Q: A phenylalanine on one helix stands out on this target, a large, greasy, aromatic side chain in reach of a binder. The protein is an EthD domain-containing protein from Agaricomycetes: MTIRVVALIKKKEGMTHEEFSDYWGKNHSKIFTSLKAVKQNLIKYNQFHVLPKLQDEFASLGMSLAPYDGAAEFWCEKKEDIFALFSDEEYRQNAVPDEQKFLDRAAVDILVGEDQLKFQKA
The binder is a nanobody, numbered sequentially along the chain shown: EVQLVESGGGLVQPGGSLRLSCAASGRTDYIEAMAWFRQAPGQEREFVAGITRKGGRTLYADSVRGRFTNSRDNSKNTLYLQMNSLRAEDTAVYYCAASWTIFSLFTRDSGKGYYWGQGTLVTVSS

Computed backbone of the complex, before any changes:
Amino acid sequence: MTIRVVALIKKKEGMTHEEFSDYWGKNHSKIFTSLKAVKQNLIKYNQFHVLPKLQDEFASLGMSLAPYDGAAEFWCEKKEDIFALFSDEEYRQNAVPDEQKFLDRAAVDILVGEDQLKFQKA
Amino acid sequence: EVQLVESGGGLVQPGGSLRLSCAASGRTDYIEAMAWFRQAPGQEREFVAGITRKGGRTLYADSVRGRFTNSRDNSKNTLYLQMNSLRAEDTAVYYCAASWTIFSLFTRDSGKGYYWGQGTLVTVSS
């Protein structure tokens, strides 16, 4: 059973969304995906980047917006893979300081589940 | 880059109480969880109590539940362990530990994911 962990994240105070999205997507992703623990423990890693203009358009019609700027998504075979990744010394040394540059670490919320694909256009 | 210093250990009679303290310094902004471990002579290090930074959630080993209380003063970056109703089997060196991730509290017996203090000796003897 493949487990998907979704970390719903907020940008660091004082950043524009463009600054946050650019740093996370270009700079942090390189640091994170270069970690040995990522290669050993994750099946897939994805970043969901909020599109502020489109999200605001939805809000203009009365839709309630979730208060996040993005989501980091992790697929693994078992929960112990997530534990091993985030307790790894290379993650602590290289990723944790980098997260401080763009992420409000106190504001992270987590979803843990599994994917159930119901339709995919061919 | 996180330093932990324990204090408050000593000799106490069975049924007595002690309060351990752990002062954290350095990059304490990385700390997401803190814990106490202990190691008796000839035994492996074992988890005693943990506490999360966010929400202050506590957990305890079954052997100490109801007798020990883990608490944290975030303004002083200090972790406390109030140990009541002490027993001879509580005799051990007690270690303060800090982690950059709460996930270390799920793999408590591995010792991975923690910064460690030097330890403080607690002796429970009549």
């Amino acid at each position: 059973m493949t487990i998907r962990v979704v970390a719903l994240i907020k940008k660091k105070e004082g950043m524009t969304h463009e600054e946050f999205s650019d740093y996370w997507g270009k700079n942090h992703s390189k640091i994170f995906t270069s970690l040995k623990a990522v290669k050993q423990n994750l099946i897939k890693y994805n970043q969901f980047h909020v599109l502020p203009k489109l999200q605001d358009e939805f809000a203009s019609l009365g839709m309630s917006l979730a208060p996040y700027d993005g989501a980091a998504e992790f697929w693994c075979e078992k929960k112990e893979d997530i534990f091993a990744l985030f307790s790894d010394e290379e993650y602590r040394q290289n990723a944790v300081p980098d997260e401080q540059k763009f992420l409000d670490r106190a504001a992270v919320d987590i979803l843990v589940g599994e994917d159930q694909l119901k339709f995919q256009k061919a | 880059e996180v330093q932990l210093v324990e204090s408050g250990g000593g000799l106490v009679q069975p049924g007595g109480s002690l309060r351990l303290s752990c002062a954290a310094s350095g990059r304490t902004d990385y700390i997401e969880a803190m814990a106490w471990f202990r190691q008796a002579p000839g035994q492996e290090r074992e988890f005693v109590a943990g506490i999360t930074r966010k929400g202050g959630r506590t957990l305890y080993a079954d052997s100490v539940r109801g007798r020990f209380t883990n608490s944290r003063d975030n303004s002083k970056n200090t972790l406390y362990l109030q140990m009541n109703s002490l027993r001879a089997e509580d005799t051990a060196v007690y270690y303060c530990a800090a982690s950059w991730t709460i996930f270390s509290l799920f793999t408590r017996d591995s010792g991975k994911g923690y910064y460690w203090g030097q330890g403080t000796l607690v002796t429970v003897s009549s």
Which residue is it, and how does the starting design meet it?

A: It is the target's F83. The binder's F103, in CDR3, packs against it and its helix neighbours I82 and F86, with F106 and T107 also on F83. Nearby, the binder's W100 packs on S87, Y91 and R92, T101 lies on F86 and S87, and Y115 meets R92. In CDR1, Y30 covers V96, P97 and Q100, while E32 pairs its charge with R105. In CDR2, K54 forms a salt bridge with D109 and a hydrogen bond to the backbone of V108. No laboratory data enter here: the structures and the binding outcomes are all computed, and whether any of these designs really binds is unknown.

Q: This start is the first baseline. What does S104P in CDR3 do?

A: S104P is expected to bind about as well as the baseline, which stays as it is. S104 only brushes the target's S87, and P104 does the same. Elsewhere W100 gains contact with V96, while T101 loses F86 and S87. Position 104 probably matters little here because it has so little contact to change.

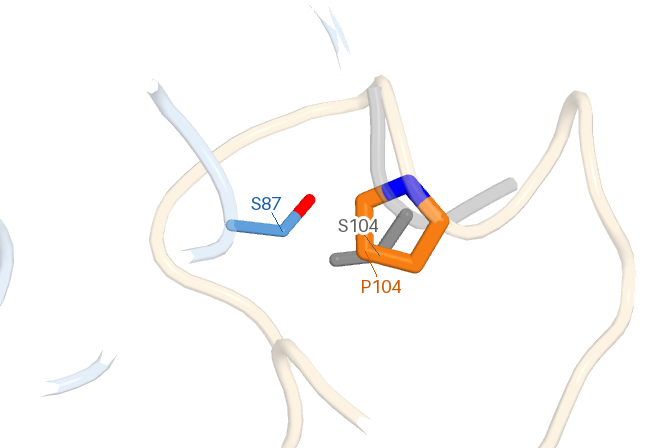
Close-up of S104P, with the old side chain in gray, the new one in orange and the target's S87 in blue. In every panel, a dashed line is a polar contact in that particular model; some don't hold up in repeat predictions, and the text doesn't count them.

Q: The next step combines D29E in CDR1 with F103L and G113F in CDR3. How does that fare?

A: It is expected to be a much weaker binder, so the baseline stays. In the baseline, F103 packs on I82, F83 and F86, while D29 and G113 make only slight contacts, D29 with Q100 and R105, G113 with S87. The model gives the triple variant no reliable placement, so its new contacts cannot be read. Leucine is greasy but smaller than phenylalanine and not aromatic, which may contribute; the three substitutions cannot be separated.

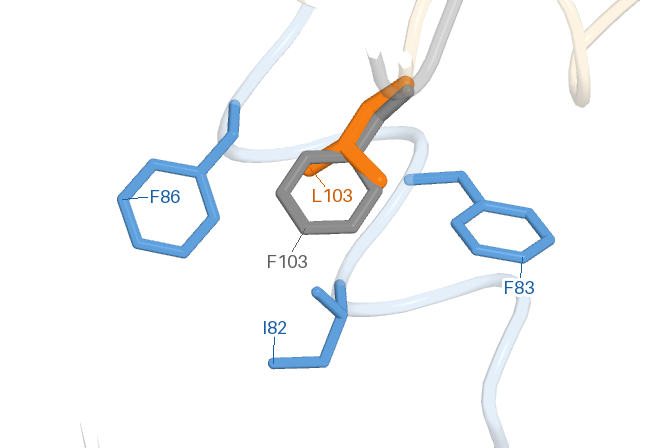
Close-up of F103L, with the target's I82, F83 and F86.

Q: And F103N with T107S, both in CDR3?

A: A large predicted loss; the baseline is unchanged. F103 and T107 both rest on the target's F83, and F103 also reaches I82 and F86. No dependable pose emerges for the variant. Asparagine is polar, probably a poor match for that greasy patch, though T107S may share the blame.

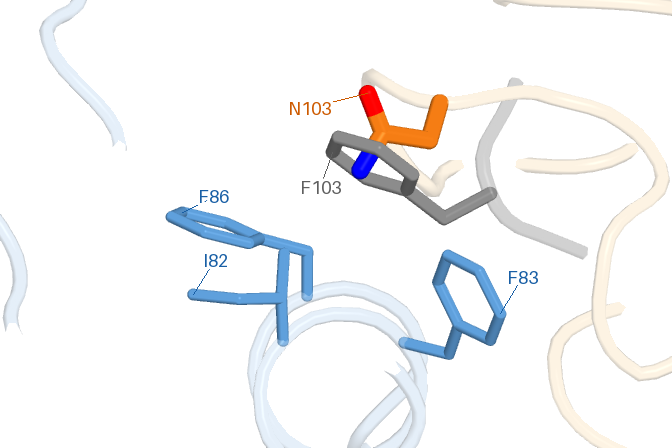
Close-up of F103N, laid onto the earlier design's pose, with the target's I82, F83 and F86.

Q: What about E32Y in CDR1 together with G113H in CDR3?

A: This pair is predicted to bind less well than the baseline, which stays. E32 forms a salt bridge with the target's R105, and G113 lies lightly against S87. The variant's placement is uncertain. Tyrosine cannot replace glutamate's negative charge, but whether that loss or the histidine at 113 explains the result remains open.

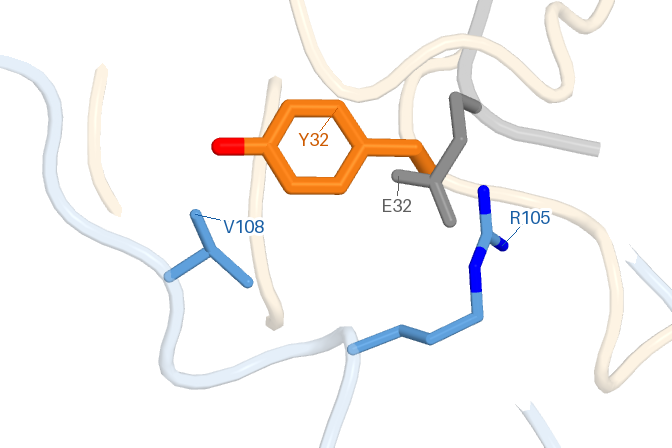
Close-up of E32Y, with the target's R105 and V108.

Q: Now Y30D in CDR1 and K112P in CDR3, still on the starting design.

A: Together they give a predicted gain, and the design carrying both becomes the baseline. Y30 packs on V96, P97 and Q100; D30 keeps only V96 as a packing partner, but its side chain hydrogen-bonds to Q100 and its backbone to R105. P112 touches S87 as lightly as K112 does, while the neighbouring G113 gains a backbone-to-backbone hydrogen bond with S87. The new hydrogen bonds may help, but neither substitution can claim the credit alone.

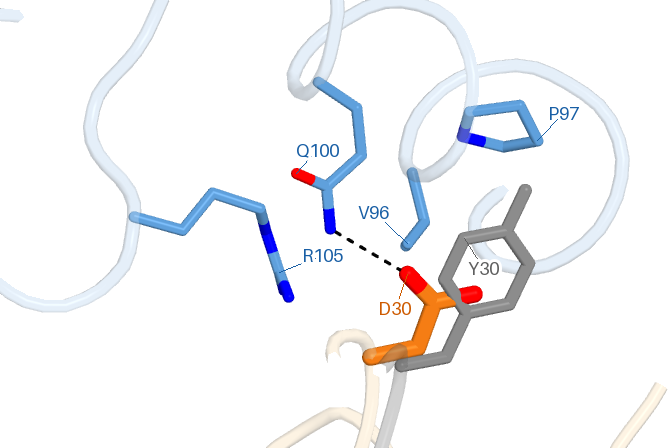
Close-up of Y30D, with the target's V96, P97, Q100 and R105.

Q: On that new baseline, what follows from G113D alone?

A: Binding is expected to be much weaker, and the baseline holds. G113 shares a backbone-to-backbone hydrogen bond with the target's S87; with D113 the model finds no trustworthy pose. Glycine has no side chain, so the likely problem is that aspartate adds bulk and charge at a close contact.

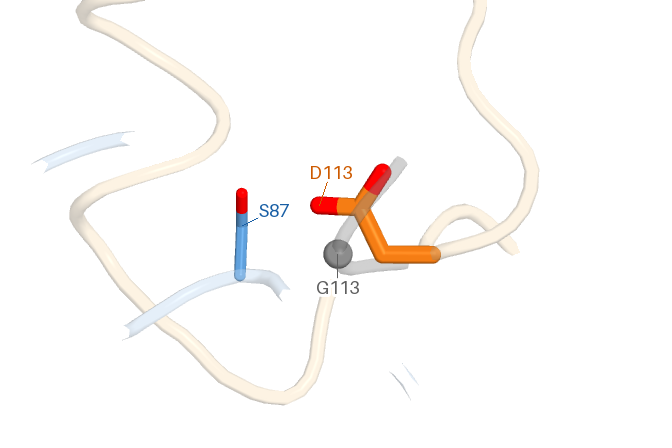
Close-up of G113D, with the target's S87.

Q: Then E32M, a single substitution in CDR1?

A: E32M is expected to be a far stronger binder, and it becomes the baseline. The salt bridge from E32 to R105 disappears; M32 instead packs on R105 and A106, and K54's side chain gains a hydrogen bond to the backbone of A107. Methionine's nonpolar side chain probably suits A106 and the carbon-rich part of R105. The salt bridge, then, does not look essential in these predictions.

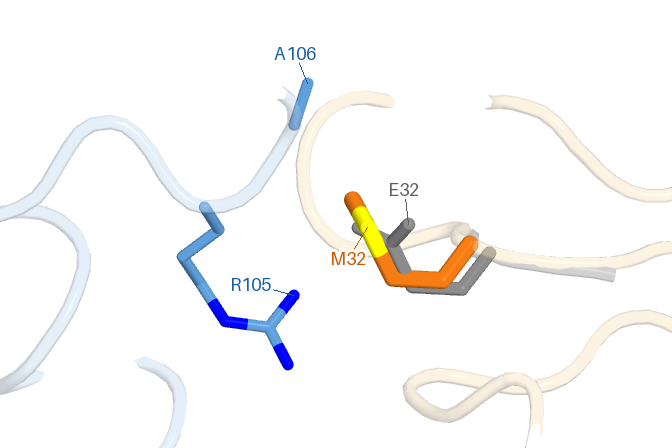
Close-up of E32M, with the target's R105 and A106.

Q: The next step puts glutamate back with M32E, and adds T101S and P112G in CDR3.

A: A large predicted loss; the baseline keeps M32, T101 and P112. Those residues pack on R105 and A106, on F86 and S87, and on S87, respectively, and the variant has no firm pose. The previous step, the same exchange in reverse, suggests that losing methionine is costly by itself. What T101S and P112G add is unknown.

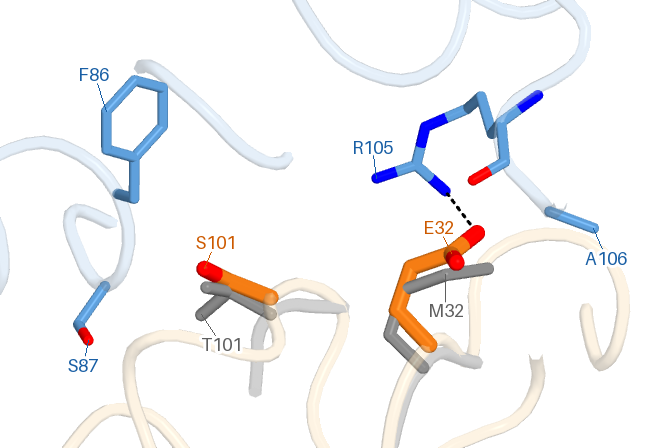
Close-up of M32E and T101S, with the target's F86, S87, R105 and A106.

Q: How does K54V in CDR2 with F103N in CDR3 compare?

A: Much weaker binding is predicted, so nothing is carried forward. K54 holds a salt bridge with D109 and hydrogen bonds to the backbones of A107 and V108, while F103 packs on I82, F83 and F86. The variant cannot be placed with confidence. Valine has neither charge nor hydrogen-bonding groups in its side chain, and asparagine is polar where the target is greasy; either change could hurt.

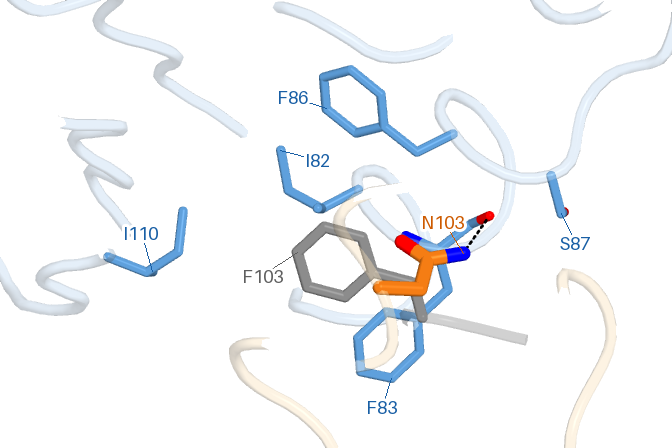
Close-up of F103N, with the target's I82, F83, F86, S87 and I110.

Q: What if position 103 stays greasy, with F103I alone?

A: F103I is still expected to be a weaker binder, and the baseline stays. I103 keeps F83 and F86 but loses I82, and F106 drops its contact with F83. Isoleucine is nonpolar but smaller and not aromatic, so it probably fills this patch less well.

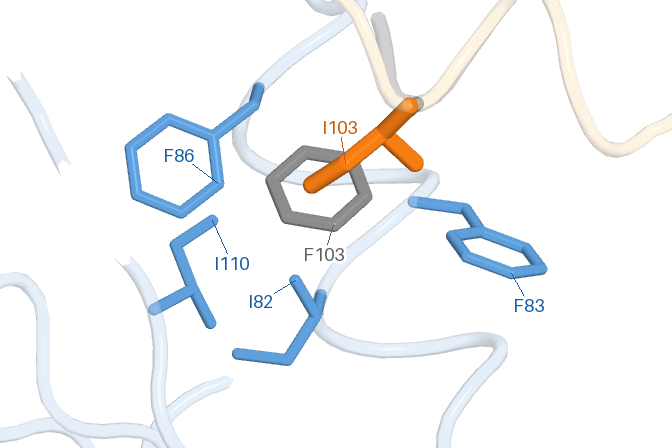
Close-up of F103I, with the target's I82, F83, F86 and I110.

Q: Next come R27P and D29L in CDR1, with Y115H in CDR3.

A: The trio is predicted to bind far less well; the baseline remains. R27's light touch on P97 goes, D29's backbone hydrogen bond to Q100 is lost, and Y115, which packs on and hydrogen-bonds to R92, gives way to a histidine that only grazes it. D30 also leaves V96, and K54 and W100 each lose a hydrogen bond to the target's backbone. Some contacts appear, including F103 on V5, but the losses probably outweigh them. No single substitution can be blamed.

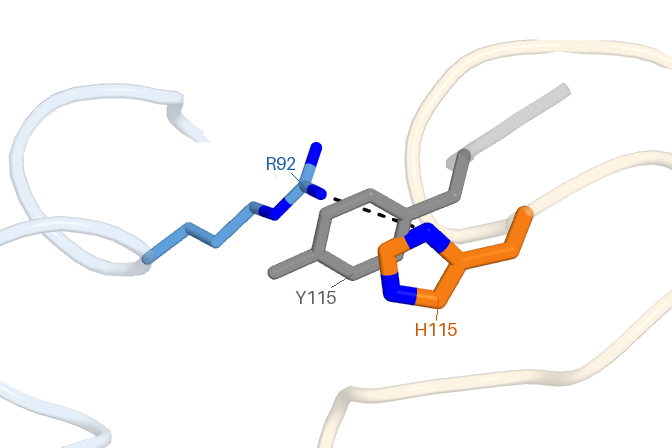
Close-up of Y115H, with the target's R92.

Q: And R27W in CDR1 with T101S in CDR3?

A: A predicted loss, so the baseline stands. W27 makes no steady contact, and S101 keeps F86 but loses S87. F103 and F106 both come off F83, and P112 off S87, while I102 gains F86 and R105 and F103 gains V5. Weaker cover of F83 is a plausible reason, but the two substitutions are not separated.

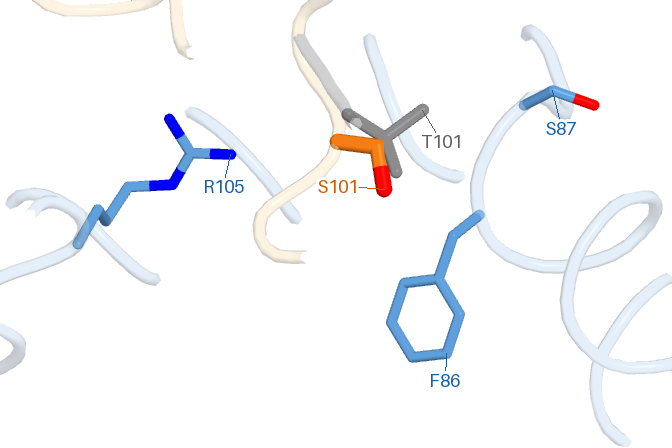
Close-up of T101S, with the target's F86, S87 and R105.

Q: Does R27K, on its own, change anything?

A: Hardly: predicted binding is about the same, and the baseline is kept. R27 only skims the target's P97, and K27 has no steady contact at all. The positive charge is retained and there is little contact to lose, which probably explains the flat result.

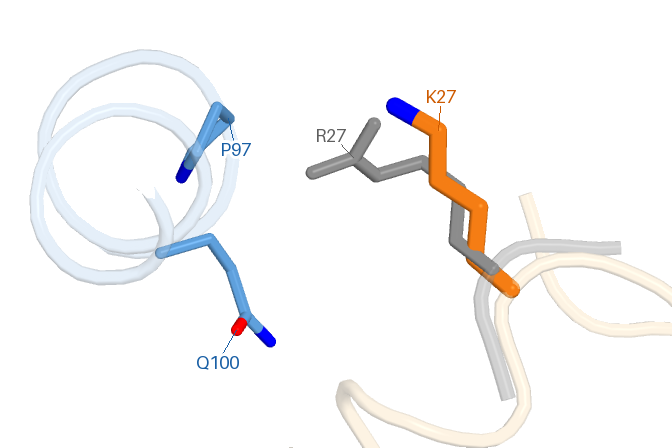
Close-up of R27K, with the target's P97 and Q100.

Q: What does F103D do?

A: It brings a large predicted loss, and the baseline keeps F103. D103 merely grazes I82, giving up the packing on F83 and F86. F106 also leaves F83, W100 leaves V96 and P112 leaves S87, with only I102 on V108 gained. A negative charge is probably a poor match for this greasy patch.

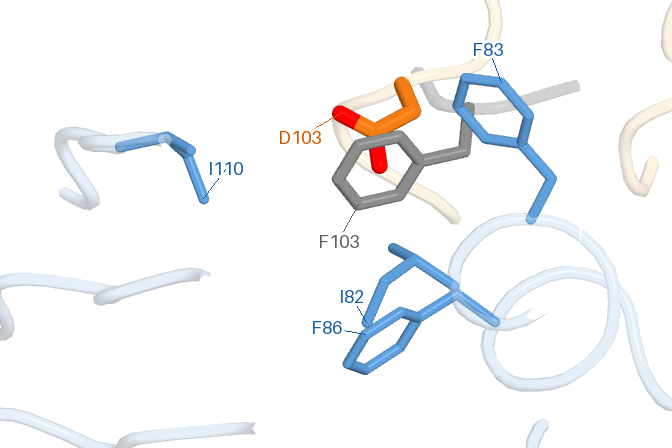
Close-up of F103D, with the target's I82, F83, F86 and I110.

Q: The next step restores tyrosine with D30Y in CDR1, and adds D109R and Y115R in CDR3.

A: The three together are expected to make a stronger binder, and they become the baseline. Y30 packs on R92, V96, P97 and Q100 and keeps the backbone hydrogen bond to R105, though D30's side-chain bond to Q100 goes. R115 trades Y115's contacts with R92 for a salt bridge with E89, despite lying near the like-charged R92. The binder's R109 has no steady contact, K54 now packs on A107, and F106 loses F83. Broader packing and the new salt bridge may both help; their shares are unknown.

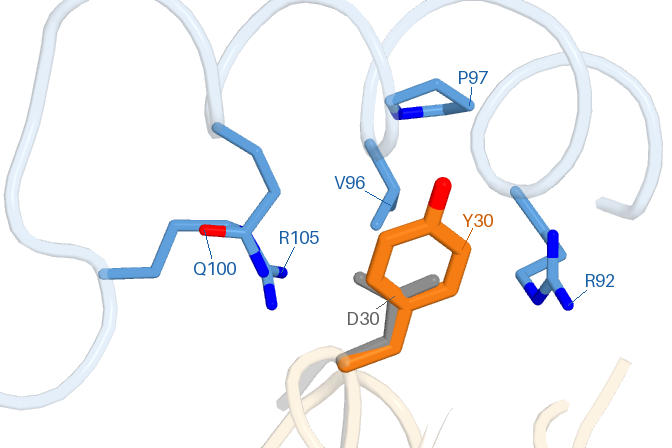
Close-up of D30Y, with the target's R92, V96, P97, Q100 and R105.

Q: How about K54I in CDR2, with S104K and P112Q in CDR3?

A: Far weaker binding is predicted, and the baseline is untouched. K54 has its salt bridge with D109 plus a hydrogen bond and packing at A107, P112 packs on S87, and S104 barely meets S87. The variant lacks a reliable pose. Isoleucine cannot make K54's charged contact, a likely part of the loss, though the other two changes may contribute.

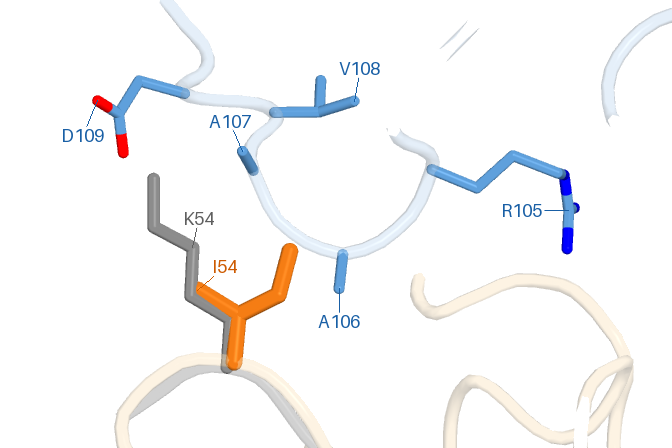
Close-up of K54I, with the target's R105, A106, A107, V108 and D109.

Q: And D29Y in CDR1 with S104D and G113S in CDR3?

A: Another large predicted loss, leaving the baseline in place. D29 and G113 make backbone hydrogen bonds to Q100 and S87, while S104 has only a faint contact with S87. The variant's pose is unsettled, so the contacts do not show which substitution matters most. Even serine's small side chain may be unwelcome at 113, but that is not isolated here.

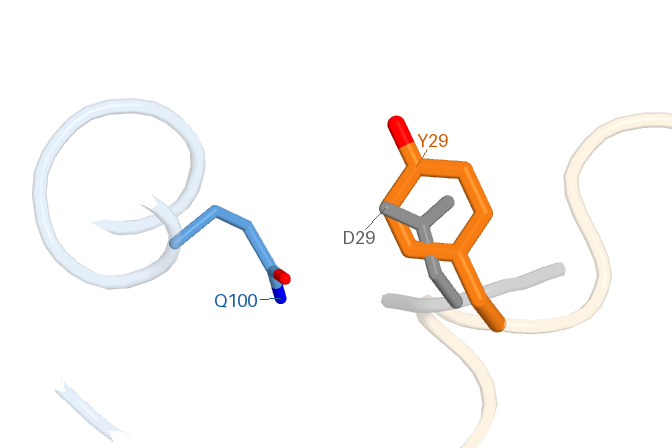
Close-up of D29Y, with the target's Q100.

Q: Which design is the overall best, and what sequence does it have?

A: It is the baseline set by the step with D30Y, D109R and Y115R. Relative to the start it carries E32M, D109R, K112P and Y115R, with Y30 back to the original tyrosine, and it is expected to be a far stronger binder than the start: EVQLVESGGGLVQPGGSLRLSCAASGRTDYIMAMAWFRQAPGQEREFVAGITRKGGRTLYADSVRGRFTNSRDNSKNTLYLQMNSLRAEDTAVYYCAASWTIFSLFTRRSGPGYRWGQGTLVTVSS

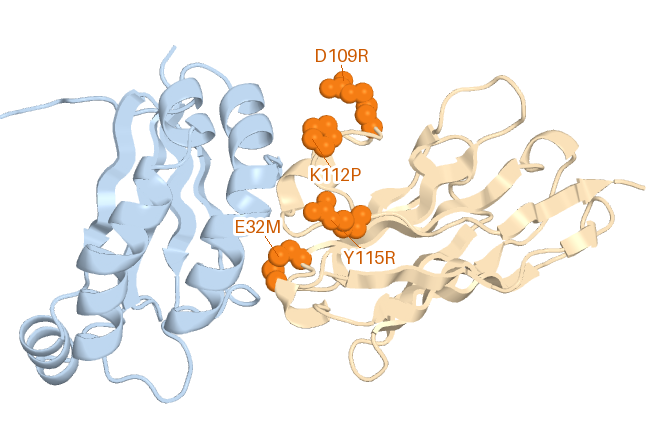
The whole final complex, with the target in pale blue, the binder in pale orange and the side chains that differ from the start as orange spheres.

Q: What, then, does this target want from a binder?

A: The predictions favor a large aromatic side chain at 103 against I82, F83 and F86: isoleucine and aspartate each lose when tried alone, and leucine and asparagine lose in combinations. At 32 they favor methionine over glutamate beside R105 and A106; tyrosine was tried only alongside G113H. Glycine is the safest choice at 113, next to S87, since aspartate alone is costly and every combination replacing that glycine also loses.

Lysine at 54 looks worth keeping for D109 and the nearby backbone, though its replacements were never tested alone. Position 30 is more tolerant: both tyrosine and aspartate occur in improved designs, each with other changes. Arginine at 115 can reach E89, but its separate value is unproven, as is that of proline at 112. Positions 27 and 104 tolerate R27K and S104P, so they offer little to gain from those changes. Above all, the predictions advise against polar or charged groups facing the F83 patch and against side chains added at 113.